Substitutions in an antibody Fv against a sulfur carrier protein

The target was the molybdopterin synthase sulfur carrier subunit from Gammaproteobacteria: MITVLFFAKYRELLGTEQLQLEAESFSSVRDIAQHLSQQGSEWHSIFEQANTMVAVNQKMAKLDSPIQDGDELAFFPPVTGG

The starting Fv, numbered sequentially along each chain, was: VH: EVQLEQSGAELMKPGASVKISCKATGYKFTDLDMEWIKQRPGHSLEWIGEILDSDRSTYYNEKVKGKVTFTADASSNTAYMQLSSLTSEDSAVYYCARAHDNNVYWGQGTTLTVSS VL: DIELTQSPATLSVTPGDSVSLSCRASQSVHFFLHWYQQKSHESPRLLIKYIDMLDSGIPSRFSGSGSGTDFTLSINSVETEDFGVYFCQQSFGRSYTFGGGTKLDIK

Predicted complex (target, then binder):
């Protein structure tokens, strides 16, 4: 299982602070972002925003970063919230 | 390079309204997302809120609800903050700020003085 | 709102001294803790983001550490251009907040 966390305005906009995904369906952060963007218009808008940040296991990551079973992803806005 | 240019200092009377502008130059943005911050003399910084032009939403710190309104004009690449029903407690330097390409840009600040 | 408490309020040092500035949060802010420098009559300048990541162009004498609720900004061998006020800021909550600041004075 992969845990995905949402912070700040993303937590408020989506009405959720976390979800669980099956690890075998995803190999990278990008795969997860693409999957989540299909969940609805609010979800799509978050991943279309420039400067959406991602971390894997509390370390800054990139869209092409690999994903393993048990990983924890966090999506959050830039430092200023924008 | 990205720059945020704010409108000039304002001297206002209590009860009036004022509109502060923040123009982005040096880059043409597809959206005009912007943060607004207040700093009273000798005090810390206070986040007022943000406009997320990309999804047509605004978010205000609960402490300023009803006092502040954010707008944006994409054609002029300018964000605005309007303060209404001014009191002496609104006297401060106001900043606009935004992130772009892993950098954070701040305007030069706009000094607002509210005096009877 | 998440309250950030900075200490000390003022710190007087001689160039070459090493110093540590404290920021304590009223609840966990995870890793969403940032540091700014503000010199007199200037806009704030981002120094460190996400606890310990130096912003572009920031000298390596600055470093950040901490976790959860207790955070530290360290300056190794203070230089004369370092004096000013330092603020911590959290971006974990619905409303972002800043600490009260620590003024770094040159003795």
């Amino acid at each position: 299982m992969i845990t995905v966390l949402f912070f700040a305005k993303y937590r408020e906009l989506l009405g959720t602070e976390q979800l669980q995904l099956e690890a075998e369906s995803f190999s990278s952060v990008r795969d997860i972002a693409q999957h989540l963007s299909q969940q609805g218009s609010e979800w799509h808008s978050i991943f279309e925003q420039a400067n959406t940040m991602v971390a894997v296991n509390q370390k800054m990551a990139k869209l092409d970063s690999p994903i393993q079973d048990g990983d924890e992803l966090a999506f959050f806005p830039p430092v200023t919230g924008g | 390079e990205v720059q945020l240019e704010q409108s000039g200092a304002e001297l206002m009377k209590p009860g009036a309204s004022v509109k502060i502008s923040c123009k982005a130059t040096g880059y043409k943005f597809t959206d005009l997302d912007m943060e607004w911050i207040k700093q009273r003399p000798g005090h810390s910084l206070e986040w007022i809120g943000e406009i997320l032009d990309s999804d047509r939403s605004t978010y205000y710190n609960e402490k300023v609800k009803g006092k502040v309104t954010f707008t944006a004009d994409a054609s002029s690449n300018t964000a605005y903050m309007q303060l209404s029903s001014l009191t002496s407690e609104d006297s401060a330097v106001y900043y606009c700020a935004r992130a772009h390409d892993n950098n954070v840009y701040w305007g030069q600040g706009t000094t607002l003085t509210v005096s009877s | 709102d998440i309250e950030l408490t900075q200490s000390p309020a003022t710190l007087s040092v001689t160039p070459g001294d090493s110093v540590s500035l404290s920021c304590r949060a009223s609840q966990s802010v995870h890793f969403f803790l940032h540091w700014y420098q503000q010199k007199s009559h200037e806009s704030p300048r981002l120094l460190i983001k996400y606890i310990d990541m130096l912003d572009s162009g920031i000298p390596s004498r600055f470093s950040g550490s901490g976790s959860g609720t207790d955070f530290t900004l360290s300056i190794n061998s203070v230089e004369t251009e370092d004096f000013g006020v330092y603020f911590c800021q959290q971006s974990f909550g619905r409303s972002y907040t800043f600490g009260g600041g620590t003024k770094l004075d040159i003795k």

All structures and binding changes described here were predicted by computation, not observed in experiments.

The first design combined VL F31E, K49M and F92W, and the predicted result was no change in binding. These substitutions added an acid to CDR-L1, removed a framework charge and enlarged a ring in CDR-L3. Neither this design nor the starting Fv could be placed reliably on the target, so contacts offered no explanation. The starting sequence was kept.

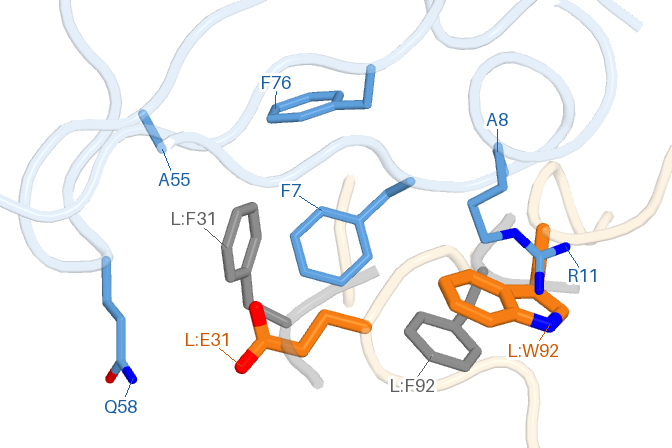
VL F92W and F31E near target Phe7, Arg11, Gln58 and Phe76, with old side chains gray, new ones orange and target residues blue. Here and below, any dashes link polar atoms that lie close in one sampled model; a bond that most other predictions lack is treated as absent in the text.

Once VH E50S was made together with VL Q89W and Y96N, the binder was predicted to hold the target as before. CDR-H2 lost a charge, while CDR-L3 gained an aromatic side chain at one position and lost one at another. The binding geometry remained uncertain, and the substitutions were dropped.

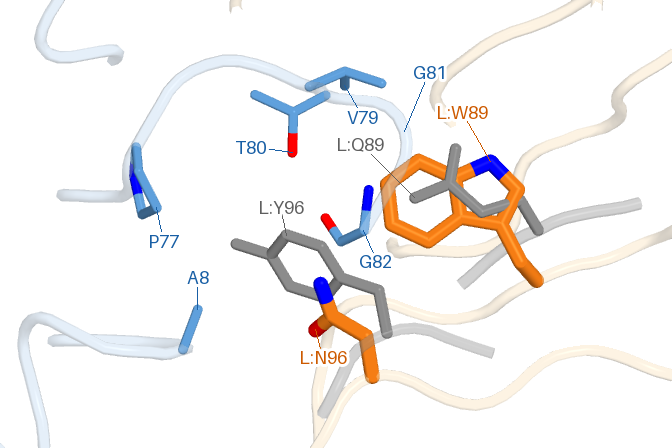
VL Y96N and Q89W with target Ala8, Pro77 and Val79 to Gly82.

Introduced together, VH E50I, VH V104T and VL Y50M were a predicted setback for binding. They made CDR-H2 more hydrophobic, added a hydroxyl to CDR-H3 and removed a ring from CDR-L2. Without a dependable complex, the loss could not be traced to any one of them.

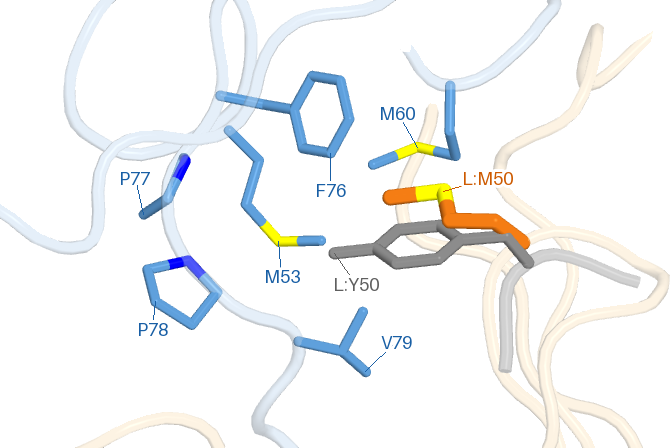
VL Y50M with target Met53, Met60, Phe76 and Val79.

The binder with VL F92Y was expected to bind about as avidly as the starting Fv. Adding a hydroxyl to this CDR-L3 ring left the placement on the target unresolved, and the substitution was not kept.

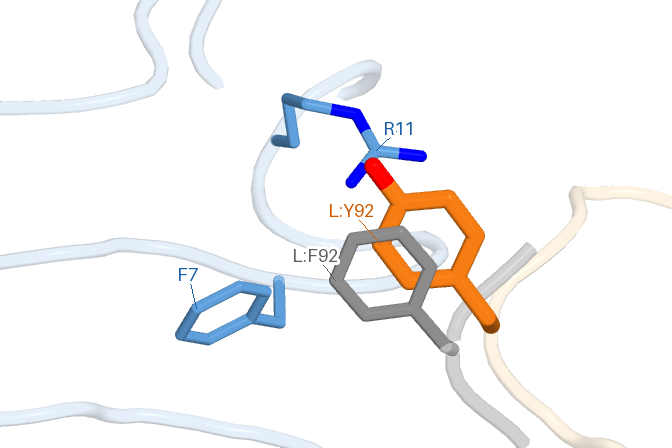
VL F92Y with target Phe7 and Arg11.

With VH E50T, VL F31W and VL Y50D in place, the target was engaged worse in the model than by the starting Fv. The CDR-L2 ring had again been removed, this time for an acid, but the accompanying substitutions and an uncertain geometry left the cause open.

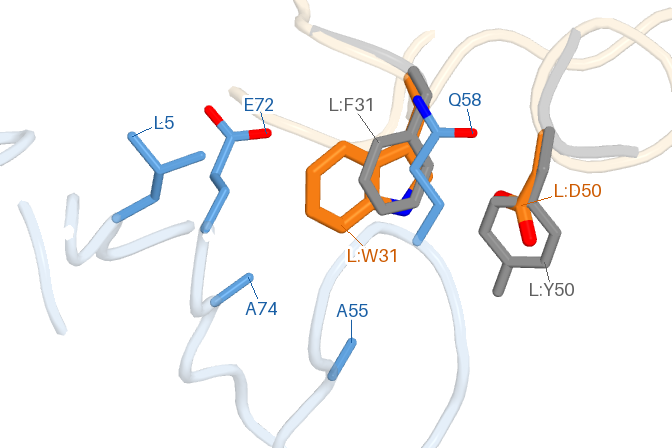
VL F31W and Y50D near target Leu5, Gln58 and Glu72, with the old binder laid onto the new pose.

In the VL Y50F variant, the computed bond with the target was about as strong as at the start. This design did have a well-defined placement, with VL Phe50 against target Met60, Phe76 and Val79, a hydrophobic patch suited to an aromatic ring. The tyrosine hydroxyl appeared dispensable at this stage, but removing it brought no gain, so tyrosine stayed.

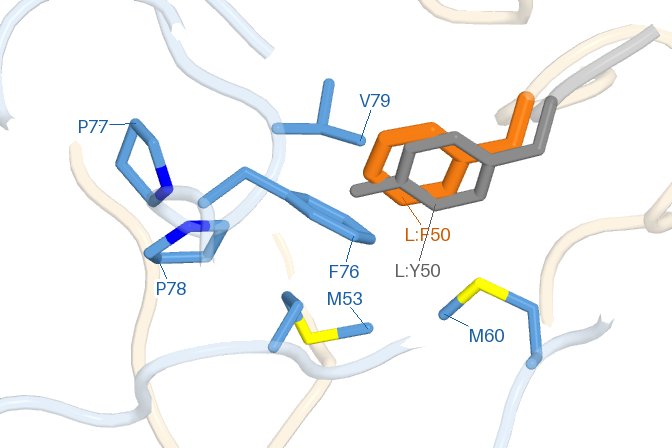
VL Y50F with target Met60, Phe76 and Val79.

When the binder took on VH D33G, the result was a predicted loss of binding. Glycine removed a carboxylate from CDR-H1 and may have made the loop more flexible, but there were no trustworthy contacts against which to check either explanation.

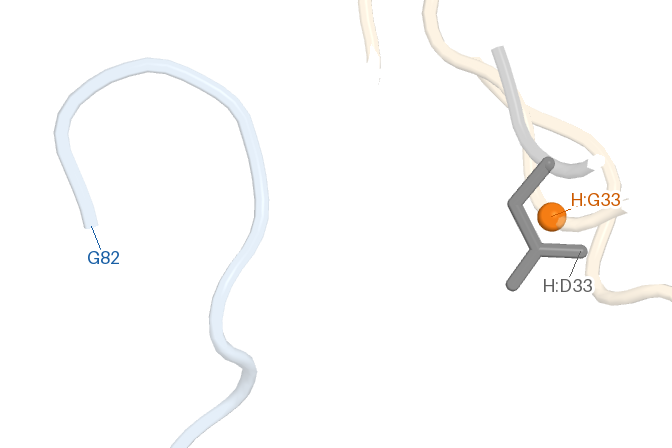
VH D33G with target Gly82.

Once VL G93Q was introduced, the binder was predicted to hold the target more tightly. The Fv now settled into a definite position, although VL Gln93 only grazed Glu12 in a target helix. So slight a contact hardly explained the gain; replacing glycine may instead have restricted the shape of CDR-L3. This became the best design so far, and later designs inherited the substitution.

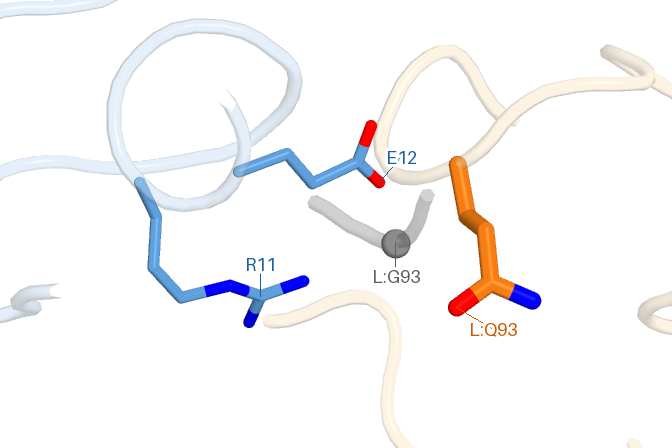
VL G93Q with target Arg11 and Glu12.

Introduced into this binder, VH E35L was a large setback for predicted binding. VH Glu35, in CDR-H1, had rested against Thr80 in the target's C-terminal tail, and with leucine the complex lost its defined arrangement. A branched hydrocarbon was probably a poor neighbor for the tail's hydroxyl and exposed backbone.

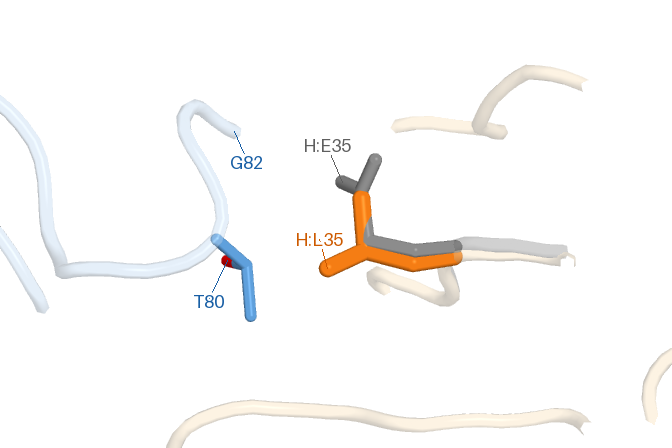
VH E35L near target Thr80 and Gly82, with the variant laid onto the earlier design's pose.

The binder with VH E35V was expected to bind less avidly than the best design so far. Valine cost less than leucine, but it too left the placement uncertain. This supported the inference that branched nonpolar side chains did not suit the site beside target Thr80.

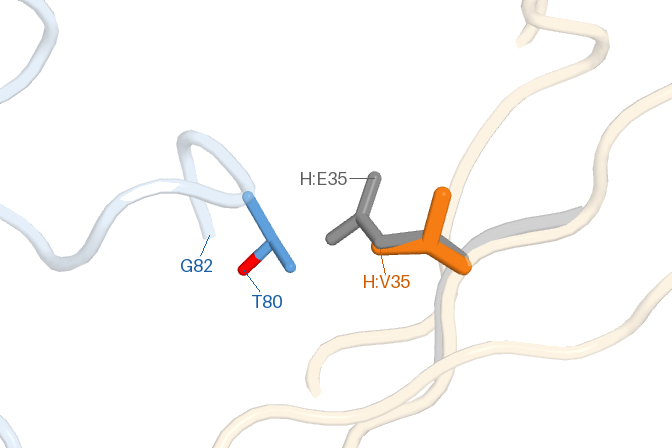
VH E35V near target Thr80 and Gly82, with the variant laid onto the earlier design's pose.

With VH E35G, L52S and R98K in place, the target was predicted to be engaged about as well as by the best design so far. The old residues had touched target Thr80 or Gly82, whereas the new ones made no lasting contact. The complex shifted, bringing VH Ile37, Trp47 and Trp106 against the target's terminal glycines and breaking hydrogen bonds from VL Ser91 and Tyr96 to the tail. VH Glu35 was thus not indispensable, perhaps because glycine left the tail room to resettle. The set was not kept.

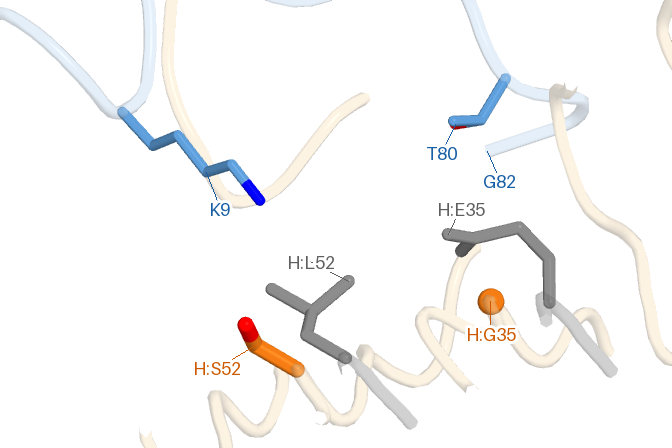
VH E35G and L52S with target Lys9, Thr80 and Gly82.

In the VL Y50Q variant, the modelled bond with the target was weaker than in the best design so far. VL Tyr50 had lain against target Phe76 and Val79 and hydrogen-bonded to the backbone of Pro77 and Val79. Glutamine can also form hydrogen bonds, yet it gave no reliable complex. Together with the earlier tolerance of phenylalanine, this suggested that the ring mattered most.

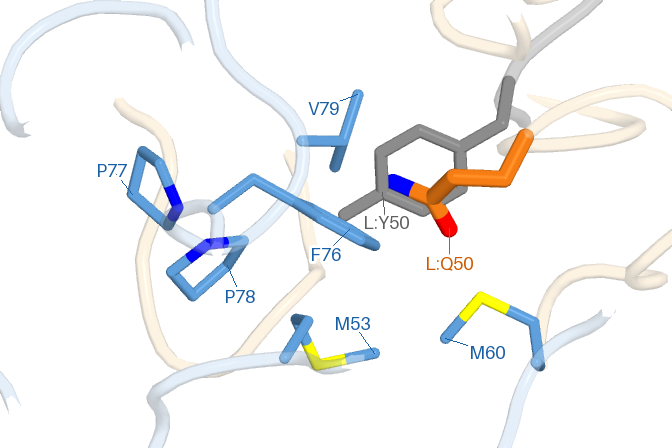
VL Y50Q with target Met60, Phe76, Pro77 and Val79.

When the binder took on VH N103T with VL H30Y and F92A, the result was a large predicted improvement in binding. In CDR-L1, VL His30 had contacted only target Phe7. Tyrosine also reached target Leu5, Gln58 and Glu72 and hydrogen-bonded to Glu72, matching a hydrophobic strand surface with a polar edge. VL Phe92 had merely brushed target Phe7, Ala8 and Arg11, whereas alanine formed a main-chain hydrogen bond with the backbone of Ala8, possibly because its small size allowed a closer approach.

VH residue 103 made no persistent contact before or after. Elsewhere, VL Phe31 gained target Ala55 and Gln58 as neighbors and VH Leu52 met target Lys9, while VL Lys49 left target Val79 and VL Tyr50 lost its bond to target Pro77. No substitution could be credited alone, and all three were carried forward.

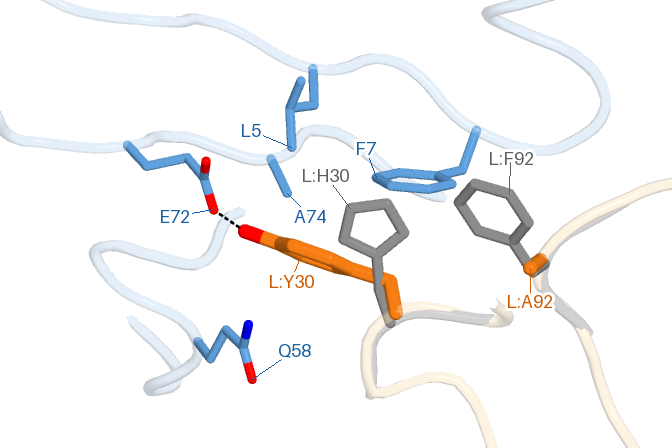
VL H30Y and F92A near target Leu5, Phe7, Gln58 and Glu72, with the old binder laid onto the new pose.

Once VL R94Y was made, the binder was predicted to hold the target more loosely. The CDR-L3 arginine had lain along target Lys9 and formed a salt bridge with target Glu12. Tyrosine touched both, but its rigid ring apparently did not make up for the lost charge pair.

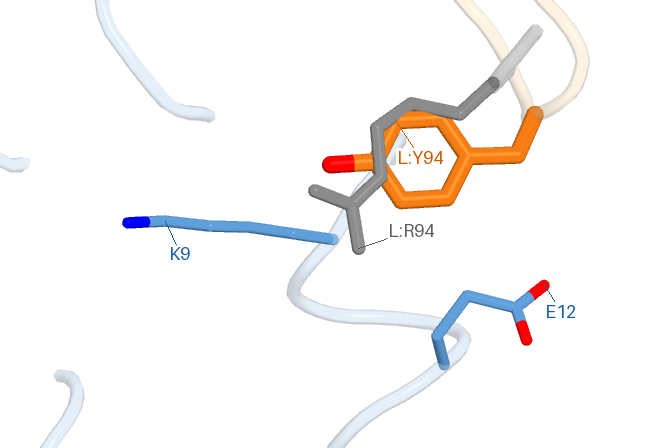
VL R94Y with target Lys9 and Glu12.

Introduced together, VH Y59W, VL F32E and VL Q89N were a large predicted setback. VL Phe32 had contacted target Phe7 and Phe76, and glutamate kept only Phe76. VH residue 59 lost its faint contact with target Glu12, and VL Tyr50 and Tyr96 lost some packing. New hydrogen bonds from VL Asn89 to the target's Gly82 backbone and from VH Glu35 to target Thr80 did not compensate. Placing a charge against aromatic rings was a plausible cause, though it was not tested alone.

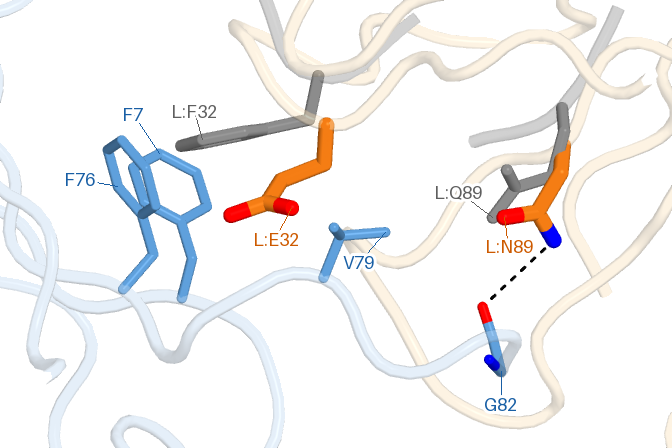
VL F32E and Q89N with target Phe7, Phe76, Val79 and Gly82.

The binder with VH D31N, VL F32L and VL R94L was expected to bind more avidly than the best design so far. VL Leu32 kept contact with both target Phe7 and Phe76, suggesting that a hydrophobic side chain sufficed there. VL Leu94 gave up the salt bridge but fitted against target Ala8, Lys9 and Glu12, so the charge pair was not essential in this setting. VH residue 31 stayed outside the interface. VH Glu35 gained a hydrogen bond to target Thr80 and, with VH Trp47, met target Gly82, while VL Tyr50 and Tyr96 lost some packing against the tail. The three substitutions were kept, their separate contributions unknown.

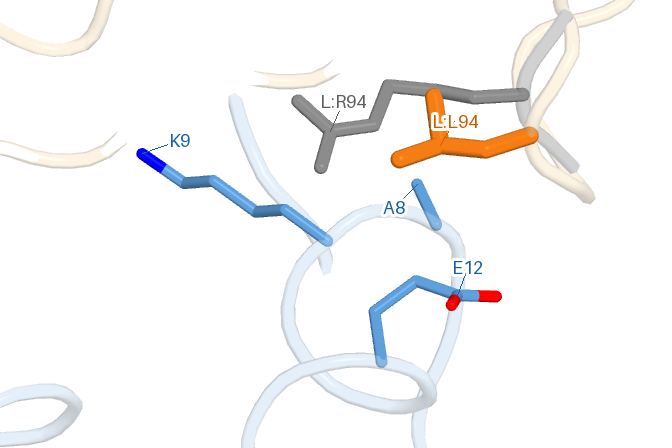
VL R94L with target Ala8, Lys9 and Glu12.

With VH L32N, VH A99N and VL M53E in place, the target was engaged in the model about as well as by the best design so far. VH Asn32 made a new hydrogen bond to target Asn51. In CDR-H3, VH Asn99 exchanged packing against target Thr80 for a bond to the Val79 backbone, and elsewhere VH Asp33 gained a salt bridge with target Lys9. VL residue 53, however, lost contact with target Met60. That loss and the cost of stripping water from polar groups may have offset the gains. The design was set aside.

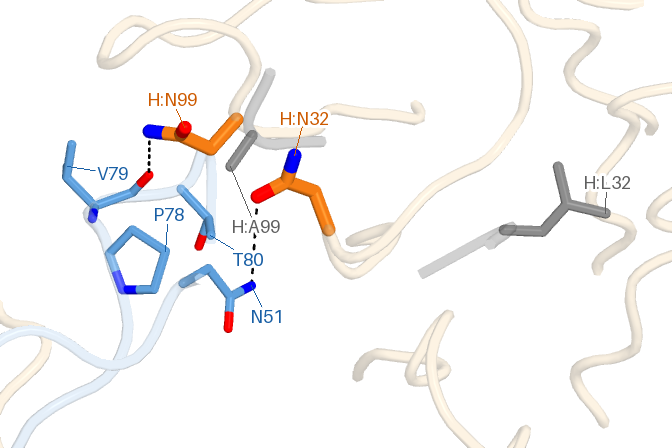
VH A99N and L32N with target Asn51, Pro78, Val79 and Thr80.

In the variant with VH A99D, VL M53E and VL A92L, the predicted bond with the target was weaker than in the best design so far. VH Asp99 hydrogen-bonded along target Thr80 to Gly82, but VH Glu35 lost its bond to Thr80, and both it and VH Trp47 parted from Gly82. VL Glu53 again failed to contact target Met60, while VL Leu92 kept the backbone bond to target Ala8 and added contact with Phe7. The aspartate may have drawn the tail from its existing partners, although the combination left this unproven.

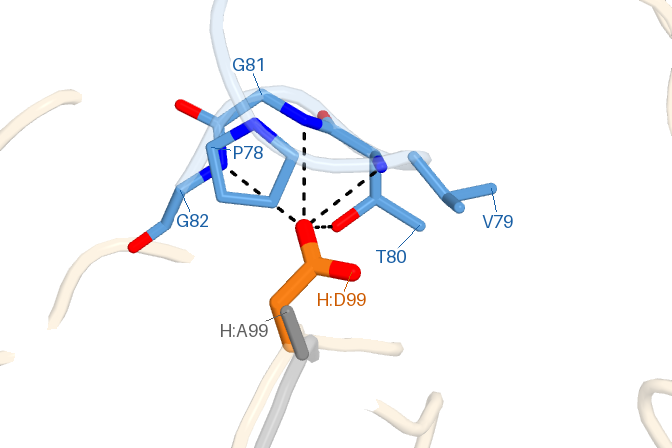
VH A99D with target Pro78 to Gly82.

The best design overall carried VH D31N and N103T with VL H30Y, F32L, F92A, G93Q and R94L. It had a confidently modelled interface and was predicted to bind far better than the starting Fv. Its sequence was: VH: EVQLEQSGAELMKPGASVKISCKATGYKFTNLDMEWIKQRPGHSLEWIGEILDSDRSTYYNEKVKGKVTFTADASSNTAYMQLSSLTSEDSAVYYCARAHDNTVYWGQGTTLTVSS VL: DIELTQSPATLSVTPGDSVSLSCRASQSVYFLLHWYQQKSHESPRLLIKYIDMLDSGIPSRFSGSGSGTDFTLSINSVETEDFGVYFCQQSAQLSYTFGGGTKLDIK

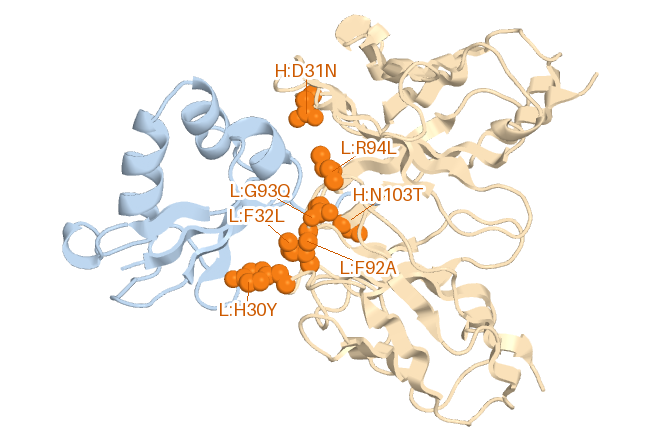
The whole final complex, with the target pale blue, the binder pale orange and side chains that differ from the start as orange spheres.

The predictions favored a binder that covered the target's hydrophobic strand surface with VL. Tyrosine at VL 30 spanned target Leu5 and Phe7 while bonding to Glu72, and VL Phe31 and a nonpolar residue at VL 32 met target Phe76. An aromatic ring at VL 50 covered target Met60 and Phe76, with VL Met53 alongside. In CDR-L3, glutamine was preferred to glycine at 93, the only gain isolated by a single substitution. The favored combinations also had a small residue at VL 92, pairing with the backbone of target Ala8, and leucine at VL 94 against the helix.

The favored arrangement also held the target's tail, Val79 to Gly82, between the two domains. VH Glu35 and VL Tyr36, Tyr50 and Gln89 supplied hydrogen bonds, while VH Ile37, Trp47, Ala99, Val104 and Trp106 and VL Tyr96 and Phe98 lined the site. The predictions argued against leucine or valine at VH 35, glycine at VH 33, tyrosine at VL 94 and loss of the ring at VL 50. Less certainly, because they came only in combinations, acids at VL 32 and VH 99 were disfavored, and added hydrogen bonds brought no predicted benefit in the designs that carried them.